Mutating a nanobody against a RelE/ParE family toxin

The target is a type II toxin-antitoxin system RelE/ParE family toxin from an Acidobacteriota bacterium: MARVIKRVAAKRDLTDHFVFLGENASVDVARRFLHACNVSFQALAQMPELGAQRSFRNHRFSSVRAWPVKGFERYLIFYSPLTDGVEILRVIHGARDIERLFHFH

The starting nanobody, numbered sequentially along its chain: QVQLAETGGGLVQPGGARTLSCAASESVSNFLEMGWYRQAPGKPRELVAEITKRGRTYYGDSLKGRFTISRDNAANTVNLQMNNLAPEDTALYYCNAGLPRDGGLNNYWGQGTQVTVSS

Here is the predicted structure of the unmutated complex.
Amino acid sequence: MARVIKRVAAKRDLTDHFVFLGENASVDVARRFLHACNVSFQALAQMPELGAQRSFRNHRFSSVRAWPVKGFERYLIFYSPLTDGVEILRVIHGARDIERLFHFH
Amino acid sequence: QVQLAETGGGLVQPGGARTLSCAASESVSNFLEMGWYRQAPGKPRELVAEITKRGRTYYGDSLKGRFTISRDNAANTVNLQMNNLAPEDTALYYCNAGLPRDGGLNNYWGQGTQVTVSS
Repeated sequence: MARVIKRVAAKRDLTDHFVFLGENASVDVARRFLHACNVSFQALAQMPELGAQRSFRNHRFSSVRAWPVKGFERYLIFYSPLTDGVEILRVIHGARDIERLFHFH
Repeated sequence: QVQLAETGGGLVQPGGARTLSCAASESVSNFLEMGWYRQAPGKPRELVAEITKRGRTYYGDSLKGRFTISRDNAANTVNLQMNNLAPEDTALYYCNAGLPRDGGLNNYWGQGTQVTVSS
């Protein structure tokens, strides 16, 4: 069975998005977001090449792929294929999380 | 059913300023987020600015300090003030909005307004 490994940063991203959606939309929307993420993670684990390969200025991220969360397409899953699944690196809101991504150093 | 209409585009000289407005067919206070994206010919669409329901603002990295997004509840618009414009800012500017509806987050785009900065 294909594995889904989530980095600490990805788990933190999911929690932050859940809180944001719950406070600004509803708990129901936040729960559906987490469900949509989990469905997407399983799909990627079974077919790791689904996501578009991303070119970053830092070449150490050249193996990273991105995939939108179904129904929540402003949110992108950044992941790396594994031999038997995927590693989820981040779940990023394209507009709001650009500052967070740049300021984590 | 939500419609977004951009106004304020046109020709501007380098160093000039321009304000874009996005009117919505629904109260702008109902959206989780509204913002501006732009696309120059042959380039991917990129974030310019976003404002959330609670008033937090976010900007594309190269645009901080020159562009300001704001929401005008009385006029029912989201506005983008652009200062010190350069030819590189020439693009089709789109309004975008996210609305929590039907258990998801519905995404709406306007038709775009052209801003052209002539050298």

All structures and mutation effects here come from computation, not from experiment.

1. What does valine in place of the nanobody's Leu32 do? Predicted affinity increases sharply. The starting design has no reliable binding pose, whereas Val32, in CDR1, settles against the target's Phe20, Asn24 and Ala25. The shorter side chain probably fits this helical surface better. This variant becomes the template, the design that receives further mutations.

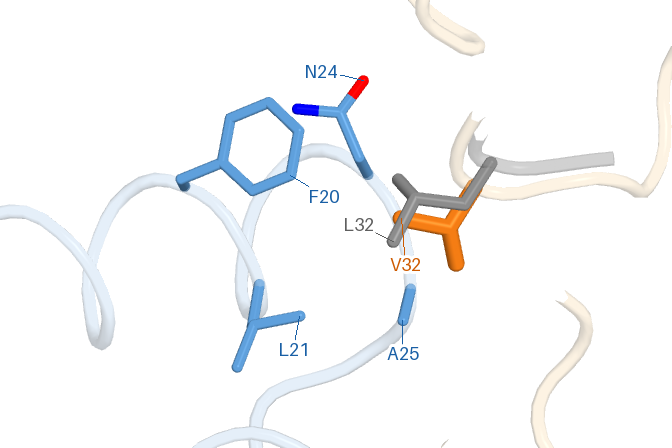
Valine in place of Leu32 near target Phe20, Leu21, Asn24 and Ala25, with the old side chain gray, the new one orange and target residues blue. Throughout, dashed lines are the polar contacts of just the one model drawn; a bond that most other predictions lack is treated as absent in the text.

2. What about proline in place of Leu105, in CDR3? Computed binding goes down steeply. Leu105 rests on the target's Phe72 and makes a backbone-to-backbone hydrogen bond with Gly71, but the variant has no convincing pose. Proline's constrained backbone and missing amide hydrogen may disrupt that pairing.

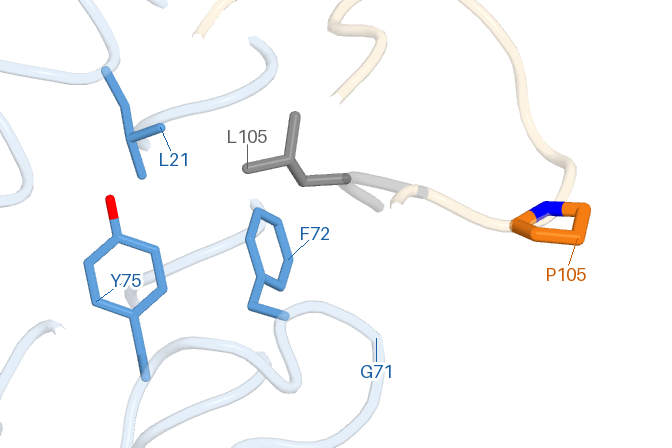
Proline in place of Leu105, overlaid on the template's pose near target Gly71 and Phe72.

3. How does isoleucine in place of Thr52 fare alongside methionine in place of Leu105? The pair is predicted to be deleterious. Ile52, in CDR2, still touches the target's Phe20, and Met105 keeps both of leucine's interactions, so the contacts do not explain the decline.

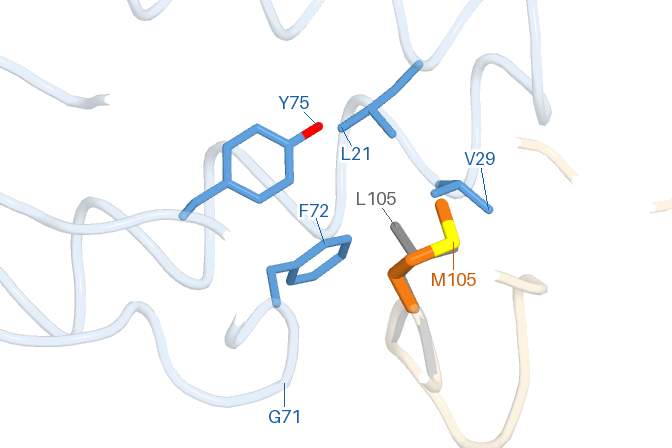
Methionine in place of Leu105, with target Leu21, Gly71 and Phe72.

4. What happens with tryptophan in place of Tyr58, in CDR2? Predicted affinity decreases. Tyrosine lies against the target's Arg96, while tryptophan finds no consistent contact, and the nanobody's Glu50 loses its salt bridge to that arginine. In this template, the larger ring seems to unsettle the site.

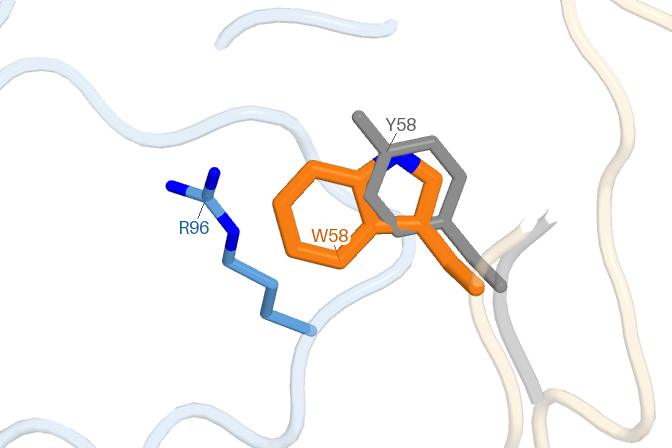
Tryptophan in place of Tyr58, with target Arg96.

5. And tyrosine in place of Glu50, also in CDR2? This is predicted to be strongly deleterious. Glutamate forms salt bridges with the target's Arg74 and Arg96, and the variant cannot be placed reliably. A bulky, uncharged ring is probably a poor substitute between two positive charges.

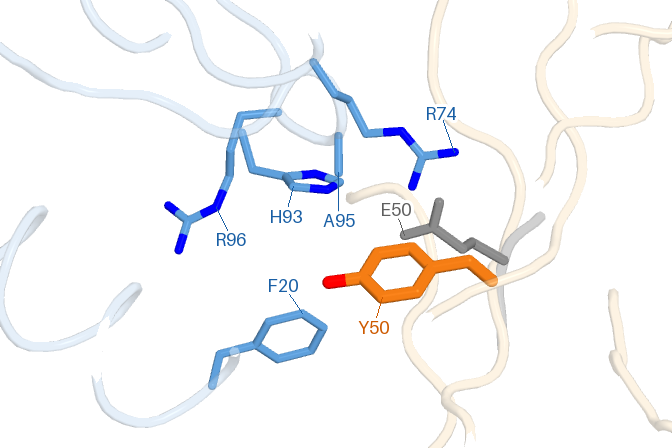
Tyrosine in place of Glu50, with target Arg74, His93 and Arg96.

6. What follows from aspartate in place of Gly104 and isoleucine in place of Leu105? Computed binding stays about level, but the pose changes. Both original residues sit by the target's Gly71 and Phe72, the glycine only grazing them. Now Asp104 hydrogen-bonds to the target's Asn38, and Ile105 meets Phe18 and Leu34. The template is unchanged.

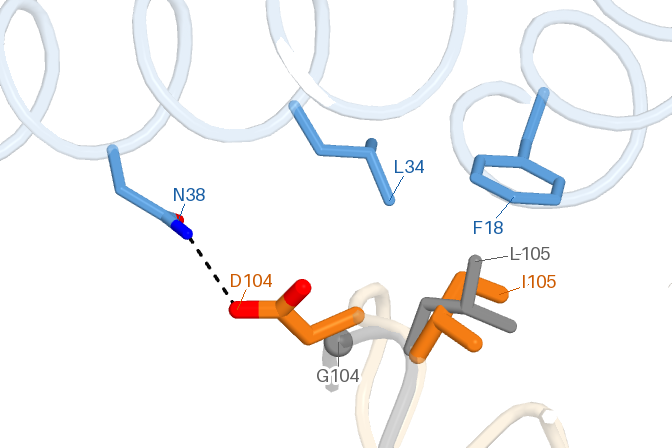
Aspartate in place of Gly104 and isoleucine in place of Leu105, with the template overlaid on the new pose near target Phe18, Leu34 and Asn38.

7. How does asparagine in place of Leu105 behave? Predicted affinity decreases greatly, and no dependable pose remains. Asparagine is close to leucine in size but polar, so it is probably a poor partner for the target's Phe72 ring.

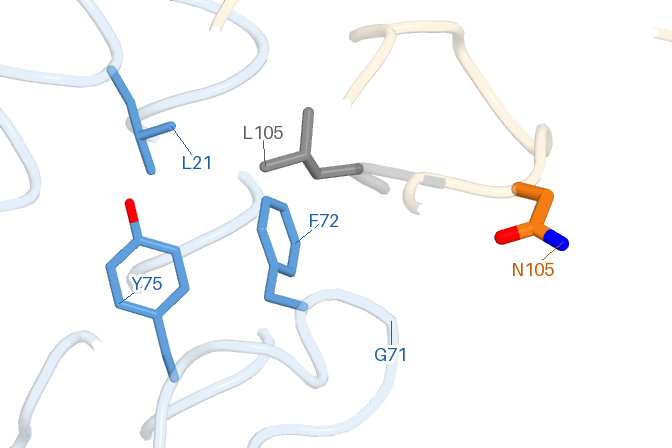
Asparagine in place of Leu105, overlaid on the template's pose near target Gly71 and Phe72.

8. What about leucine in place of Val32, with arginine in place of Tyr58? Computed binding goes down, and the nanobody sits differently. Residue 32 trades the target's Phe20, Asn24 and Ala25 for Thr15 and Phe18, while Arg58 has no lasting partner. Leucine's length or repulsion from the target's Arg96 could be responsible.

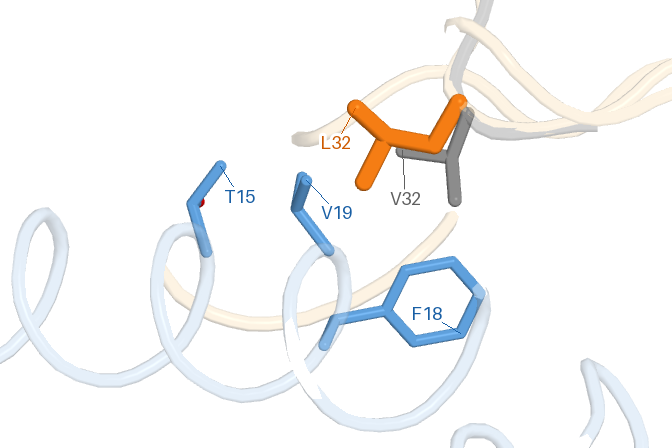
Leucine in place of Val32, with the template overlaid on the new pose near target Thr15, Phe18 and Val19.

9. What comes of lysine in place of Arg54 and leucine in place of Asn107? Together they are predicted to be neutral. Lys54, in CDR2, keeps its contacts with the target's Glu23 and Asn24, except for a hydrogen bond to Glu23's backbone. In CDR3, Leu107 leans on the target's Arg74 instead of hydrogen-bonding to it. Neither lost bond looks essential, but the template stays.

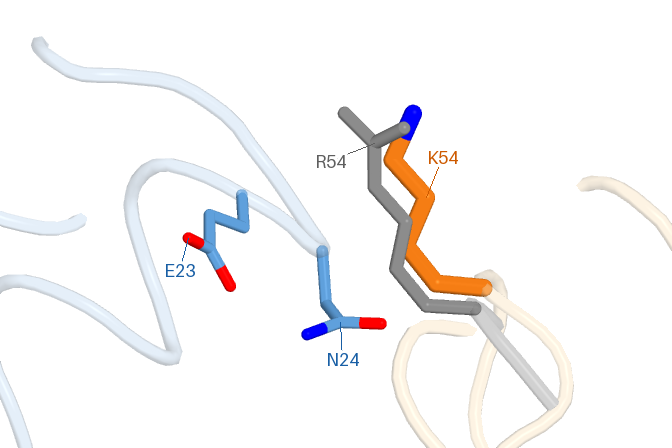
Lysine in place of Arg54, with target Glu23 and Asn24.

10. How do tyrosine in place of Arg54 and tryptophan in place of Tyr58 combine? Predicted affinity decreases sharply. No credible pose replaces the one holding the target's Glu23, Asn24 and Arg96. Tryptophan alone did less computed harm, so losing the flexible, positive side chain beside Glu23 probably adds to it.

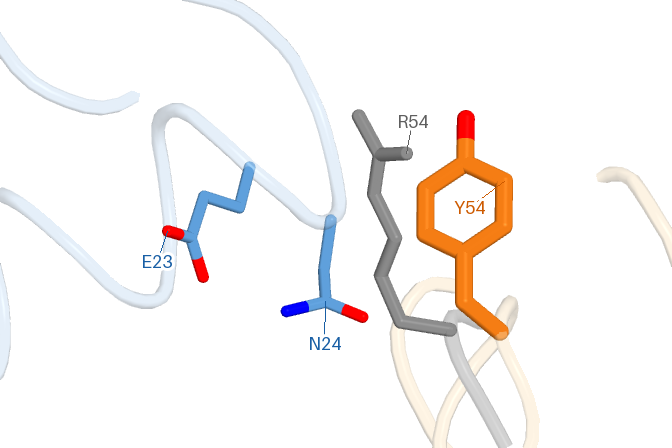
Tyrosine in place of Arg54, with target Glu23 and Asn24.

11. What about arginine in place of Lys53 and glycine in place of Leu105? Computed binding goes far down, and the pose becomes uncertain. Lys53, in CDR2, touches the target's Asn24 and bonds to it through its backbone. Arginine preserves the charge, whereas glycine leaves no side chain for the target's Phe72, making it the likelier, though unproven, cause.

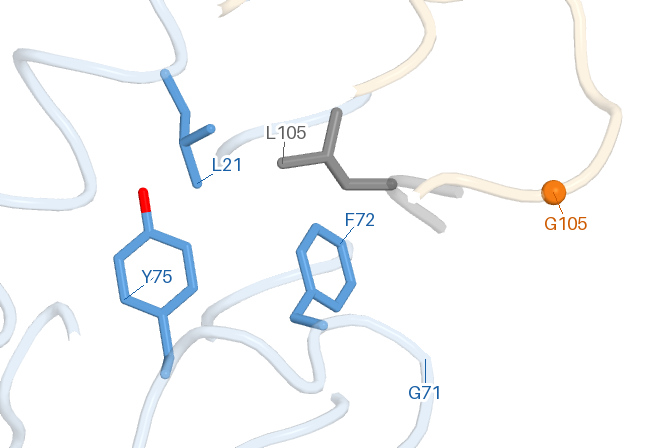
Glycine in place of Leu105, overlaid on the template's pose near target Gly71 and Phe72.

12. What happens with leucine in place of Tyr58 and phenylalanine in place of Leu105? The combination is predicted to be highly deleterious and yields no trustworthy pose. It removes a ring from beside the target's Arg96 and adds one beside Phe72, and the two effects cannot be separated.

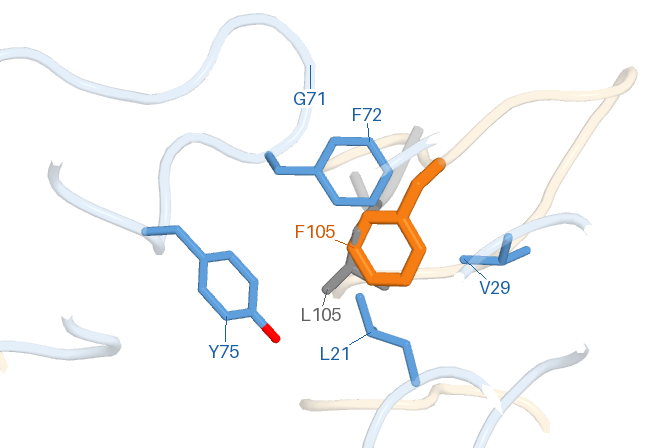
Phenylalanine in place of Leu105, with target Leu21, Gly71 and Phe72.

13. How does lysine in place of Arg54 fare with leucine in place of Gly103? Predicted affinity decreases steeply, leaving no clear pose. Gly103, in CDR3, only brushes the target's Arg32 and Phe72. Lys54 was tolerated in variant 9, which suggests that leucine is too bulky here, though it was not tried alone.

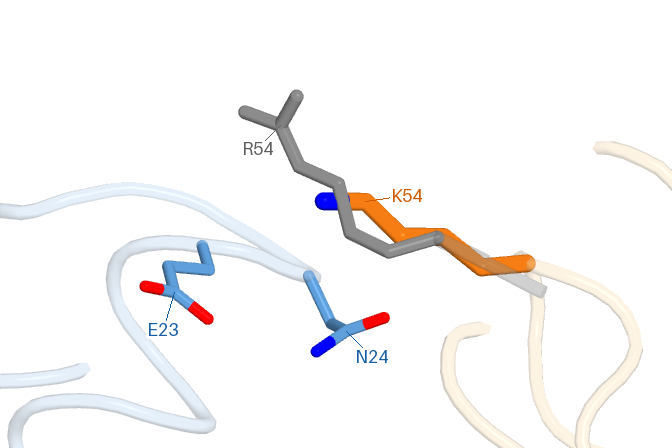
Lysine in place of Arg54, with target Glu23 and Asn24.

14. And arginine in place of Leu105, with leucine in place of Asn107? Computed binding goes down dramatically, with no settled pose. Leu107 was also tolerated in variant 9, so suspicion falls on Arg105, which would put a charge against the target's Phe72, not far from Arg74.

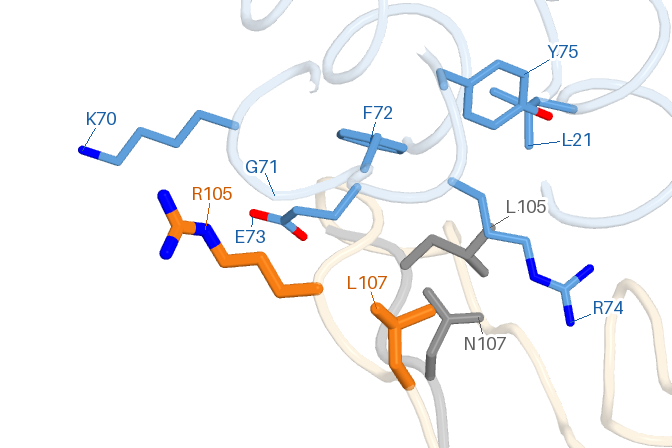
Arginine in place of Leu105 and leucine in place of Asn107, overlaid on the template's pose near target Gly71, Phe72 and Arg74.

15. What do alanine in place of Thr52 and alanine in place of Gly103 do? They are predicted to be beneficial. Both keep the old contacts, while the nanobody's Tyr58 now reaches the target's Phe20 and the backbone of its Asp102 hydrogen-bonds to the target's Arg32. A smaller residue 52 may make room around Phe20, though either mutation could be responsible. This variant becomes the template.

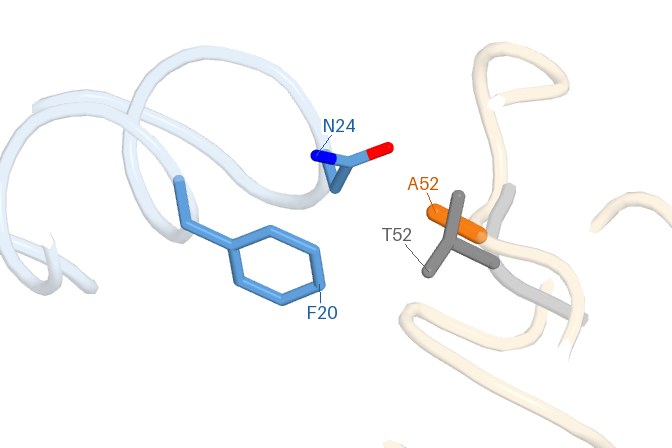
Alanine in place of Thr52, with target Phe20 and Asn24.

16. What about aspartate in place of Tyr58? Predicted affinity decreases. Aspartate forms a salt bridge with the target's Arg96 but gives up Phe20, which the nanobody's Arg56 now touches. Framework residue Leu47 also loses the target's Ala95. The charge pair apparently cannot replace the ring's broad contact.

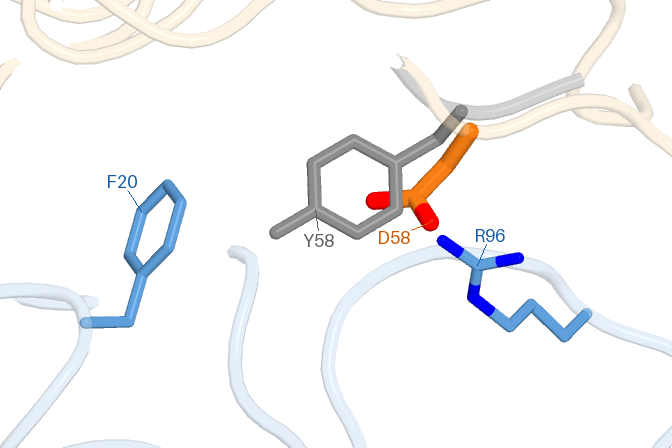
Aspartate in place of Tyr58, with target Phe20 and Arg96.

17. How does tryptophan in place of Tyr58 fare with glycine in place of Asp102? Computed binding goes up. Trp58 lies against the target's Phe20 and Arg96, and Gly102 keeps the backbone bond to Arg32, although the nanobody's Asn107 loses its hydrogen bond to Arg74. The contacts do not explain the gain. Unlike in variant 4, tryptophan stays engaged, perhaps thanks to Ala52 or the CDR3 mutations. This variant becomes the template.

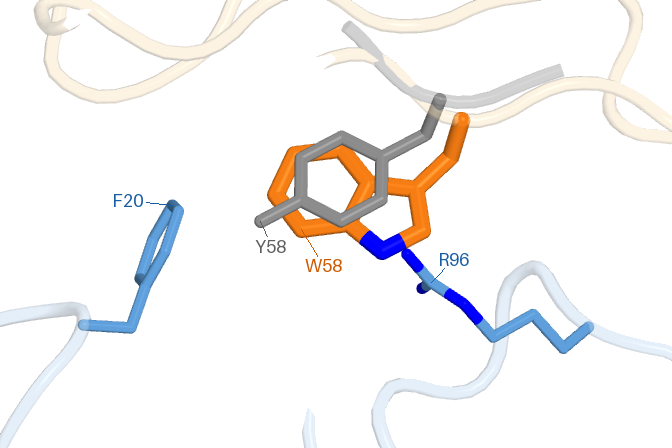
Tryptophan in place of Tyr58, with target Phe20 and Arg96.

18. What follows from glutamate in place of Asn96 and tyrosine in place of Leu105? The pair is predicted to be deleterious. Tyr105 retains leucine's contacts, and Glu96, in CDR3, turns a hydrogen bond with the target's Arg74 into a salt bridge. However, the nanobody's Glu33 loses its own salt bridge to Arg74 and its hydrogen bond to His93. The two glutamates may compete for one arginine.

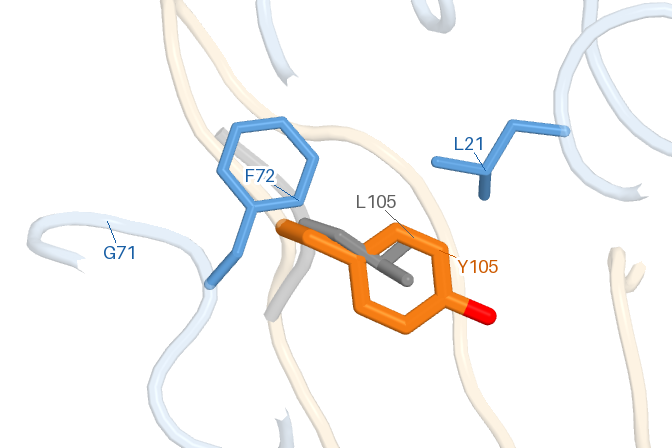
Tyrosine in place of Leu105, with target Leu21, Gly71 and Phe72.

The best design is variant 17, which carries Val32, Ala52, Trp58, Gly102 and Ala103. Its predicted affinity is far above the starting design's, and its interface is modelled with moderate confidence: QVQLAETGGGLVQPGGARTLSCAASESVSNFVEMGWYRQAPGKPRELVAEIAKRGRTWYGDSLKGRFTISRDNAANTVNLQMNNLAPEDTALYYCNAGLPRGAGLNNYWGQGTQVTVSS

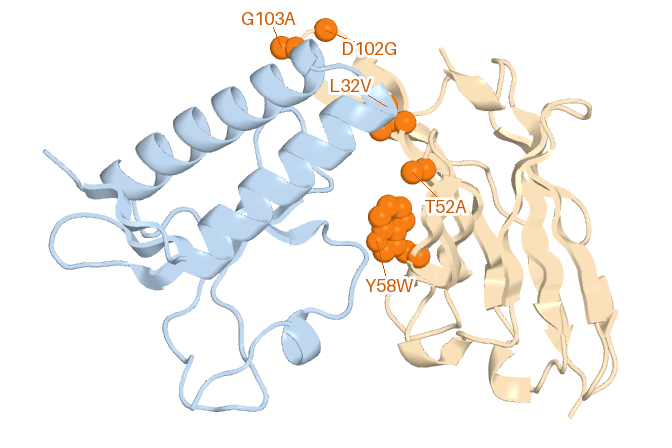
The final complex, with the target pale blue, the nanobody pale orange and the side chains that differ from the start as orange spheres.

Against this target, the predictions favor surrounding its Phe20 with a compact hydrophobic residue at nanobody position 32, probably a small one at 52, and an aromatic ring at 58 that also covers the target's Arg96. Tryptophan is favored there only in combination with other mutations. The nanobody's Lys53 and Arg54 hold the target's Asn24 through backbone bonds.

In CDR3, the predictions favor leucine at 105 against the target's Gly71 and Phe72, a small residue at 103, and a backbone bond from 102 to the target's Arg32. The target's Arg74 takes polar partners in the nanobody's Glu33, Tyr37 and Asn96. Glu50 also seems worth keeping, although it is not among the final design's contacts.

The predictions argue against proline or asparagine at 105, aspartate at 58 and tyrosine at 50. Less certainly, they discourage bulk at 103 and another negative charge beside the target's Arg74.